Biochemist: The site on this BrnT family toxin, a bacterial protein, mixes acidic side chains, exposed backbone and hydrophobic patches. How does a nanobody cover the greasy parts without stranding polar groups that give up their water?

The target sequence is: MFEFDPNKSASNLEKHGIDFITAQQLWQDDYRLAVPAKTQGEERFALIAKLNQKVWTAVYTERGGNIRIISVRRAREKEEQLYEHYGI

The starting nanobody is: QVQLVESGGGLVQAGDSLRLSCAASGLTNDNWRLGWFRQAPGREREFVASISWSGSTRYGTDSVKGRFAISRDNAKNTMYLQMNSLKPEDTAVYYCAAVDKSGVGPIEFYWGQGTQVTVSS

In silico complex, binder last:
Amino acid sequence: MFEFDPNKSASNLEKHGIDFITAQQLWQDDYRLAVPAKTQGEERFALIAKLNQKVWTAVYTERGGNIRIISVRRAREKEEQLYEHYGI
Amino acid sequence: QVQLVESGGGLVQAGDSLRLSCAASGLTNDNWRLGWFRQAPGREREFVASISWSGSTRYGTDSVKGRFAISRDNAKNTMYLQMNSLKPEDTAVYYCAAVDKSGVGPIEFYWGQGTQVTVSS
């Protein structure tokens, strides 16, 4: 279901305050948005979702039905506005 | 194919009520979300209300939440918006929207053609 690089998960926790195990809960947000992310090569997506009263943006890709988490950070103002205006 | 058809719009007086309907077809699973958006002339489309398959609801503003009530009938694949105590500020084209939350890729919106609601003072 989910996959990720454990070293990147650990550094993401240090840098952004969330690891990729915890970030999996973002996919349970009923009001989540997923949009294409800018990329050269492998197709990537940005999930904009709420966890613990905070809006996060997770960059991920899909491989064989699995979600590969690449990075997770707090949502930027524009991403938060998208979530609030279109999150249904 | 997903198709959304709104009905129930019209011209009413301030203080009146209207009930909008959205007949949805092609919703093939329990992961579809339905909602209402509206667009007044010269303004951006704004979120009004949404409802999940299980009946969980969300409203765009406190003013709408106190006057509007969203509901759905899953057996009929129909969503409703009960609009009470209408104000001239509610004048807009009201759009039904649907999104499928079952996939992992980008979430795409499906829109109806809209129904005009005009509230005169």

Structural biologist: We can compare mutants with a baseline, the best design so far. All structures and effects here are computed, and none is confirmed by experiment. Numbering runs sequentially along each chain, without an antibody scheme.

Initially, the binder's CDR1 and CDR2 meet the target's D30–Y31 loop and helical E84. CDR3 runs along target residues R32 to P36 and reaches I67, while several binder side chains surround the target's last residue, I88.

Biochemist: What happens with S50H, S56R and R58Y in CDR2, plus K101T in CDR3?

Structural biologist: Predicted affinity decreases sharply, and no reliable complex emerges. In the baseline, S50 touches target I88, S56 grazes Y31, R58 forms a salt bridge with E84, and K101 hydrogen-bonds to the D30 and R32 backbone. With all four changed, the blame cannot be assigned.

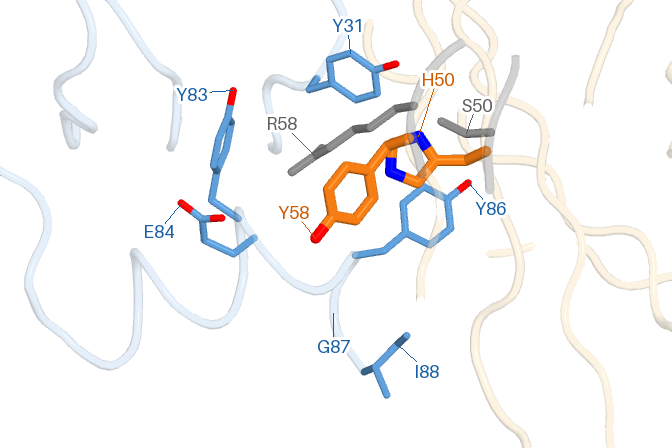
R58Y and S50H near target Y31, E84, G87 and I88, with old side chains gray, new ones orange and target residues blue. In every panel, a dashed line is a polar contact in that particular model; the description keeps to bonds found in a majority of the models.

Biochemist: And F109L, in CDR3?

Structural biologist: That is a predicted loss. Leucine still meets target Y86 and I88, as phenylalanine does, but binder P106 loses contact with target V35. The smaller side chain may let the loop settle differently.

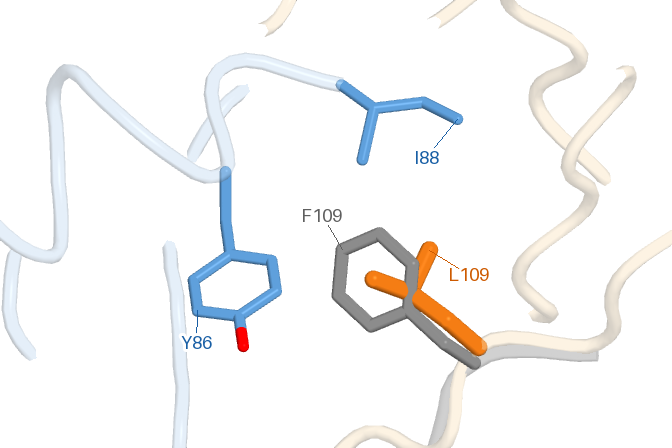
F109L beside target Y86 and I88.

Biochemist: How does K101L fare?

Structural biologist: It is predicted to bind far worse, with no dependable placement on the target. Lysine donates hydrogen bonds to the target backbone at D30 and R32, while its own backbone bonds to R32. Leucine has no side-chain donor, so it probably leaves those carbonyls without a partner.

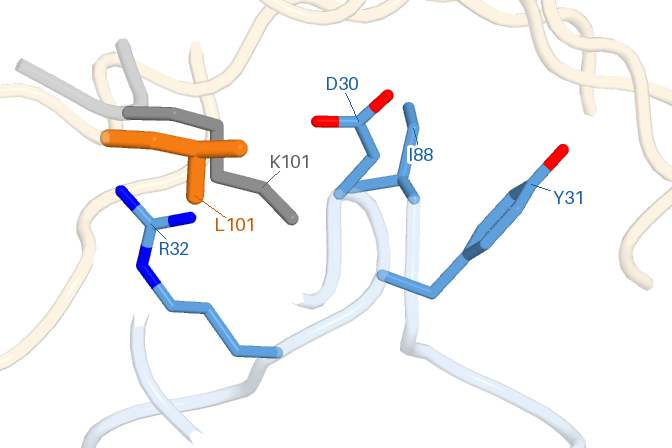
K101L with target D30, Y31, R32 and I88.

Biochemist: What about R58Y alone?

Structural biologist: A large predicted loss, and the docking becomes uncertain. Arginine lies against target Y31, pairs with E84 and hydrogen-bonds to the G87 backbone. Tyrosine offers a flat surface but no positive charge, which likely matters beside a glutamate.

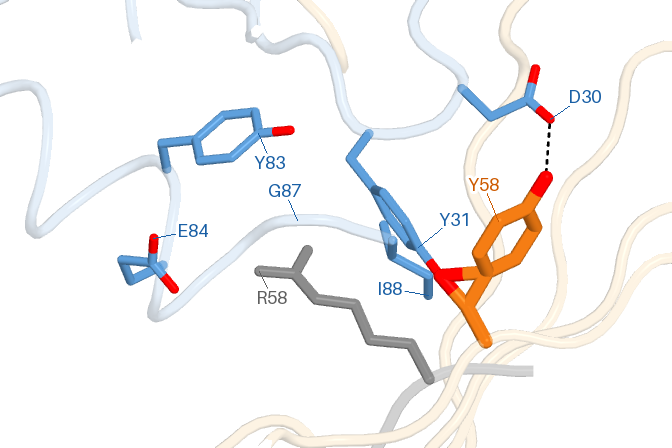
R58Y among target Y31, Y83, E84 and G87.

Biochemist: And V104I, in the middle of CDR3?

Structural biologist: Predicted affinity increases. Both residues make a backbone hydrogen bond to target Y60 and rest against E62 and I67. With the partners unchanged, I can only infer that the extra carbon fills the space more snugly. This mutant becomes the baseline.

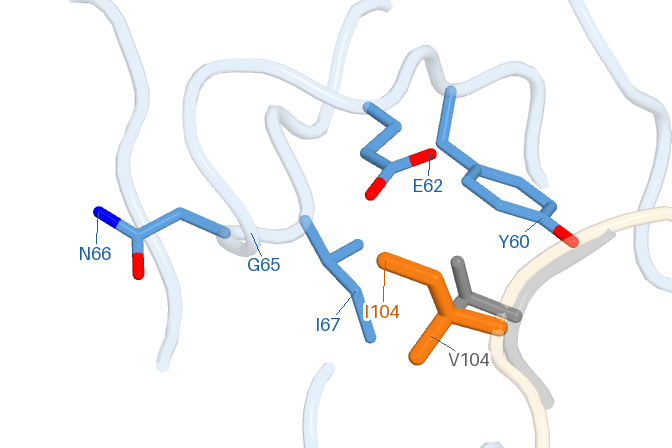
V104I beside target Y60, E62 and I67.

Biochemist: What comes of combining R33N in CDR1, W53L in CDR2, and I107S and F109L in CDR3?

Structural biologist: A predicted gain, so all four carry forward into the baseline. N33 keeps the arginine's contact with target I88 and adds a hydrogen bond to the D30 backbone. Binder S50 gains hydrogen bonds to target Y31 and G87, and binder F47 shifts from I88 to G87. Position 53 has no lasting contact before or after.

There are costs. S107 gives up the isoleucine's contacts with target R32 to A34, L109 retains only I88, binder F37 leaves Y86, and K101 loses its bond to D30. The interface seems to rearrange toward CDR2, but no single replacement can take the credit. F109L alone is a predicted loss on the starting design, so it may be a passenger or depend on its neighbors.

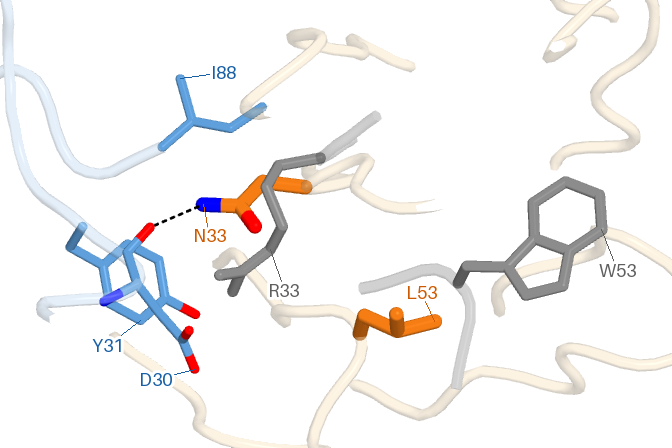
R33N and W53L with target D30, Y31 and I88.

Biochemist: Next is A97M, at the base of CDR3.

Structural biologist: Predicted affinity falls steeply. Alanine only brushes target I88, whereas methionine makes full contact, and binder F37 regains Y86. However, L109 loses I88, P106 loses A34, and S50 loses its bond to Y31. The longer side chain may displace its neighbors.

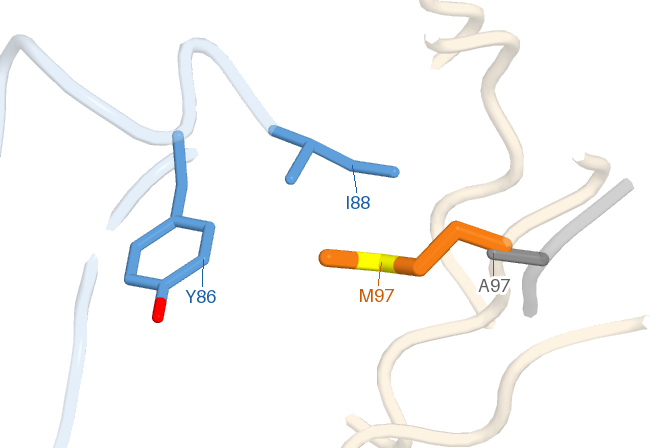
A97M near target Y86 and I88.

Biochemist: What about S52W, S56M, K101A and I104Y together?

Structural biologist: This mutant is predicted to bind much worse and has no trustworthy pose. In the baseline, S52 hydrogen-bonds to target D30 and Y31, S56 to Y31, and K101 to R32 and I88, while I104 nestles against Y60, E62, G65 and I67. Lost donors and added bulk are both plausible causes.

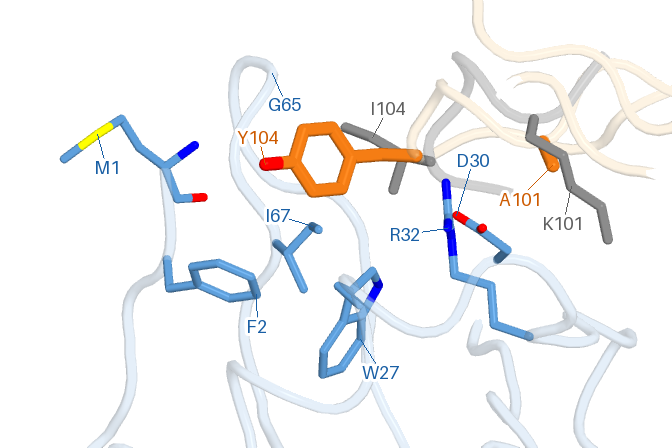
I104Y and K101A, with the mutant laid onto the earlier design's pose, near target D30, R32, G65 and I67.

Biochemist: And N33R, S52R, R58T and I104T?

Structural biologist: The predicted loss is large, with no convincing complex to inspect. The replacements alter the N33 and S52 contacts with target D30, remove the charge that pairs with E84, and put a hydroxyl beside I67. Arginine is accommodated at 33 in earlier designs, so I suspect the other three more, though none is isolated.

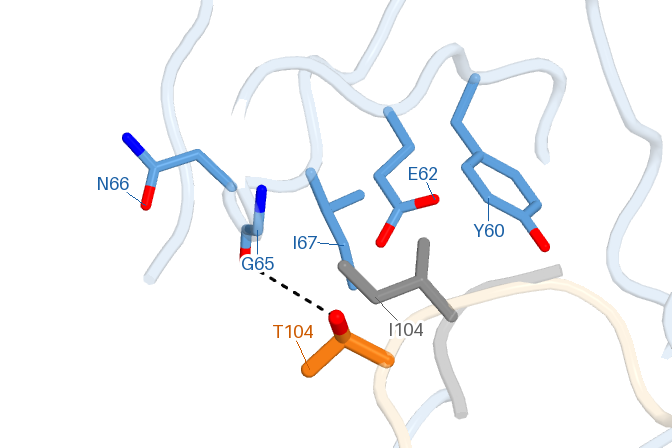
I104T beside target Y60, E62 and I67.

Biochemist: How do N33I, K101Q, I104L and P106Y turn out?

Structural biologist: Predicted affinity decreases greatly. I33 touches target D30 and Y31 but lacks the asparagine's hydrogen bond and I88 contact. Q101 still bonds to R32 but no longer to I88, and L104 keeps most of the isoleucine's contacts. Y106 reaches only P36, where proline also covers A34, V35 and F45. Binder R58 loses its salt bridge to E84, and S50 trades its G87 bond for another to Y31. The damage is too widespread to trace to one replacement.

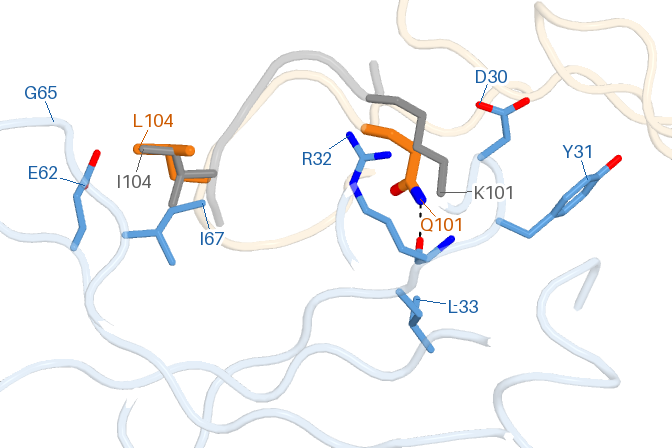
I104L and K101Q with target D30, R32, E62 and I67.

Biochemist: What of S50L and S52G, with A98R and L109I?

Structural biologist: They bring a large predicted loss. L50 touches target Y31 and I88 without the serine's hydrogen bonds, and G52 hardly reaches D30 or Y31. R98 finds no stable partner where alanine skims I88, while I109 keeps its I88 contact. Binder S56 and T57 pick up hydrogen bonds to the target loop, but N33, F47 and P106 each lose a contact. Removing two serine hydroxyls may be part of the cost.

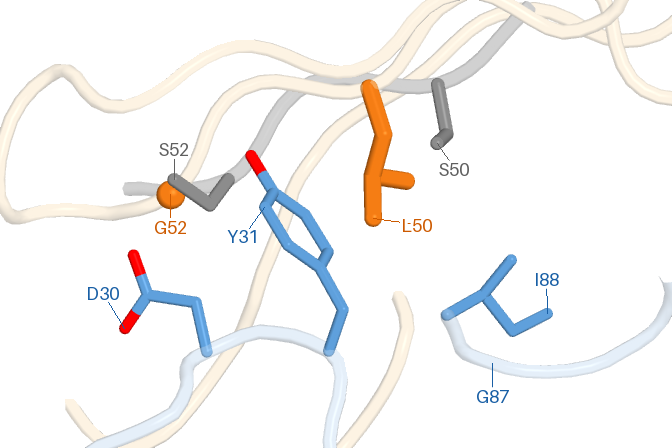
S50L and S52G near target D30, Y31, G87 and I88.

Biochemist: And S56R by itself?

Structural biologist: It is predicted to bind far worse. Arginine keeps the backbone bond to target Y31 and adds a salt bridge with D30, and binder S107 gains a backbone bond to A34. Yet binder F47 and S50 both lose G87, and P106 loses A34. Forming the new ion pair may pull the binder out of position.

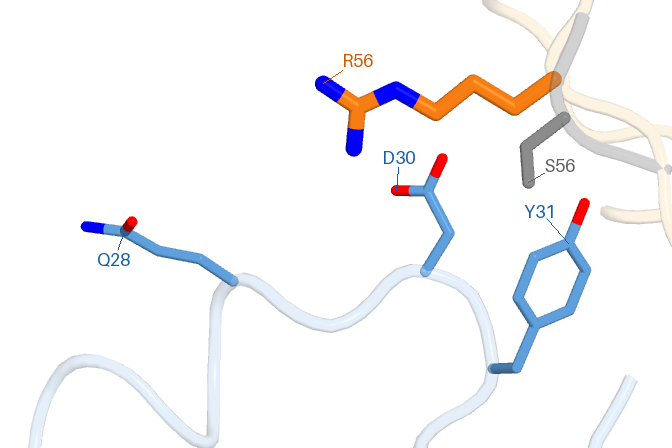
S56R near target Q28, D30 and Y31.

Biochemist: What does P106W do?

Structural biologist: Predicted affinity decreases. Proline fits against target A34, V35, P36 and F45, but tryptophan keeps only the last two. Tyrosine also covers less of this patch, so a compact ring that stiffens the loop seems to suit it better than a large aromatic.

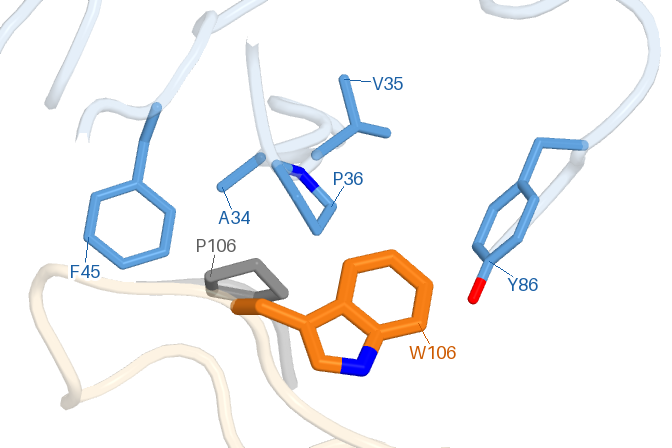
P106W against target A34, V35, P36 and F45.

Biochemist: And L34A, in the binder's CDR1?

Structural biologist: The result is a predicted loss. Either residue is only marginally near target I88, and binder S50 and L53 even gain contacts with Y31 and D30, respectively. The contacts do not explain it, although leucine may support the nanobody's own fold.

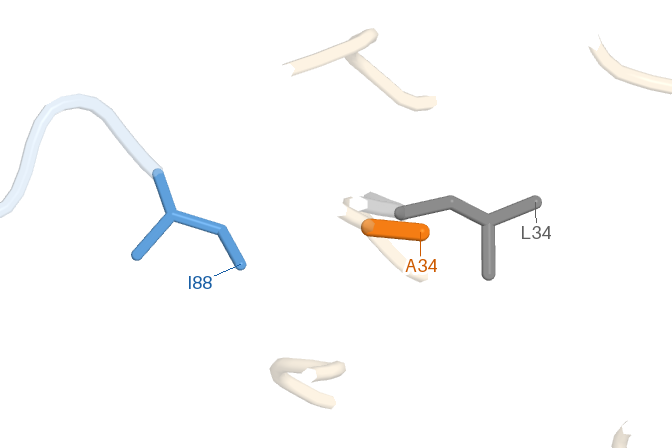
L34A near target I88.

Biochemist: What about N33W, I51T, V99I and I104V?

Structural biologist: Predicted affinity drops heavily, and the binding mode is unresolved. In the baseline, N33 and V99 both touch target I88, so enlarging them could crowd it. I51 only skirts Y31, and I104V undoes an earlier predicted gain. This mutant cannot separate those effects.

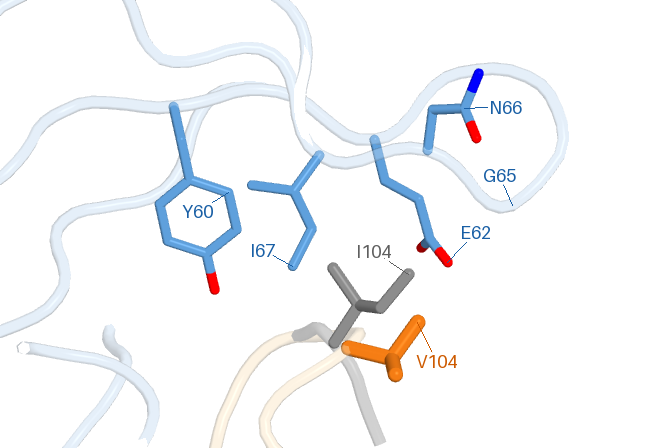
I104V beside target Y60, E62 and I67.

Biochemist: And N33W alone?

Structural biologist: That too is predicted to bind much worse, without a credible pose, so it could account for the previous result. Asparagine bonds to the target's D30 backbone while touching I88. A rigid indole probably cannot fit there as a small amide or a flexible arginine can.

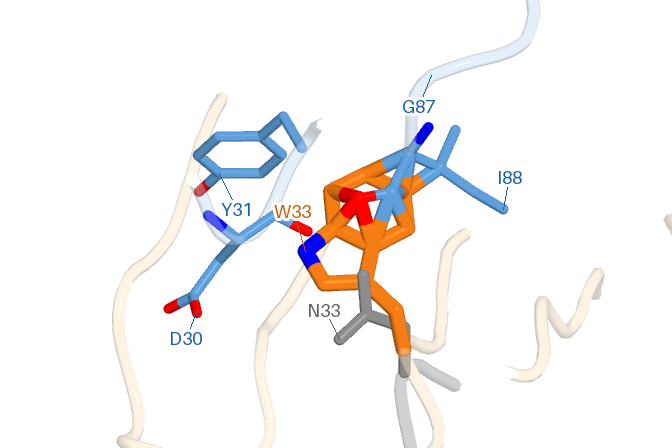
N33W among target D30, Y31, G87 and I88.

Biochemist: How does S54A, in CDR2, compare?

Structural biologist: It gives a large predicted loss. Serine hydrogen-bonds to target D30, while alanine makes no persistent contact. In CDR3, S107 gains a backbone bond to target A34 as P106 loses that residue. Only a hydroxyl is removed, which suggests that its bond to the aspartate matters considerably.

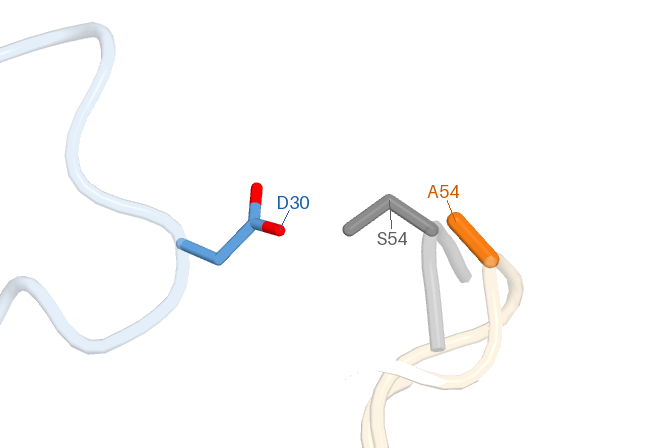
S54A beside target D30.

Biochemist: Which design is best overall?

Structural biologist: The one carrying R33N, W53L, V104I, I107S and F109L. It is predicted to bind far better than the start, though confidence in its modelled interface is moderate.

Its sequence is: QVQLVESGGGLVQAGDSLRLSCAASGLTNDNWNLGWFRQAPGREREFVASISLSGSTRYGTDSVKGRFAISRDNAKNTMYLQMNSLKPEDTAVYYCAAVDKSGIGPSELYWGQGTQVTVSS

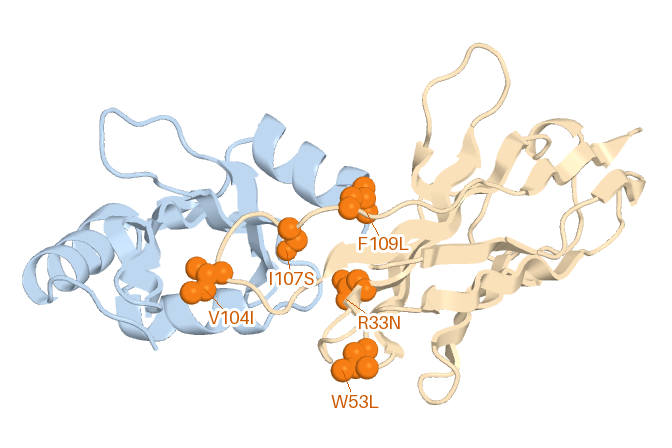
The final complex, with the target pale blue, the binder pale orange and side chains that differ from the start as orange spheres.

Biochemist: So what does this target want from a binder?

Structural biologist: The predictions favor small polar side chains around the target's D30–Y31 loop and G87: binder N33 and the serines at 50, 52, 54 and 56, with single replacements supporting 33, 54 and 56. They favor positive charge at two places, R58 beside target E84 and K101 against exposed backbone. Compact hydrophobic residues cover the rest, with I104 against target I67, P106 on A34 to P36 and F45, and F37, V99 and L109 around I88.

They argue against bulk at binder positions 33, 97 and 106, trimming L34, and removing the S54 hydroxyl or the charges at 58 and 101. Even a new salt bridge or hydrophobic contact can come with a predicted loss when existing contacts give way.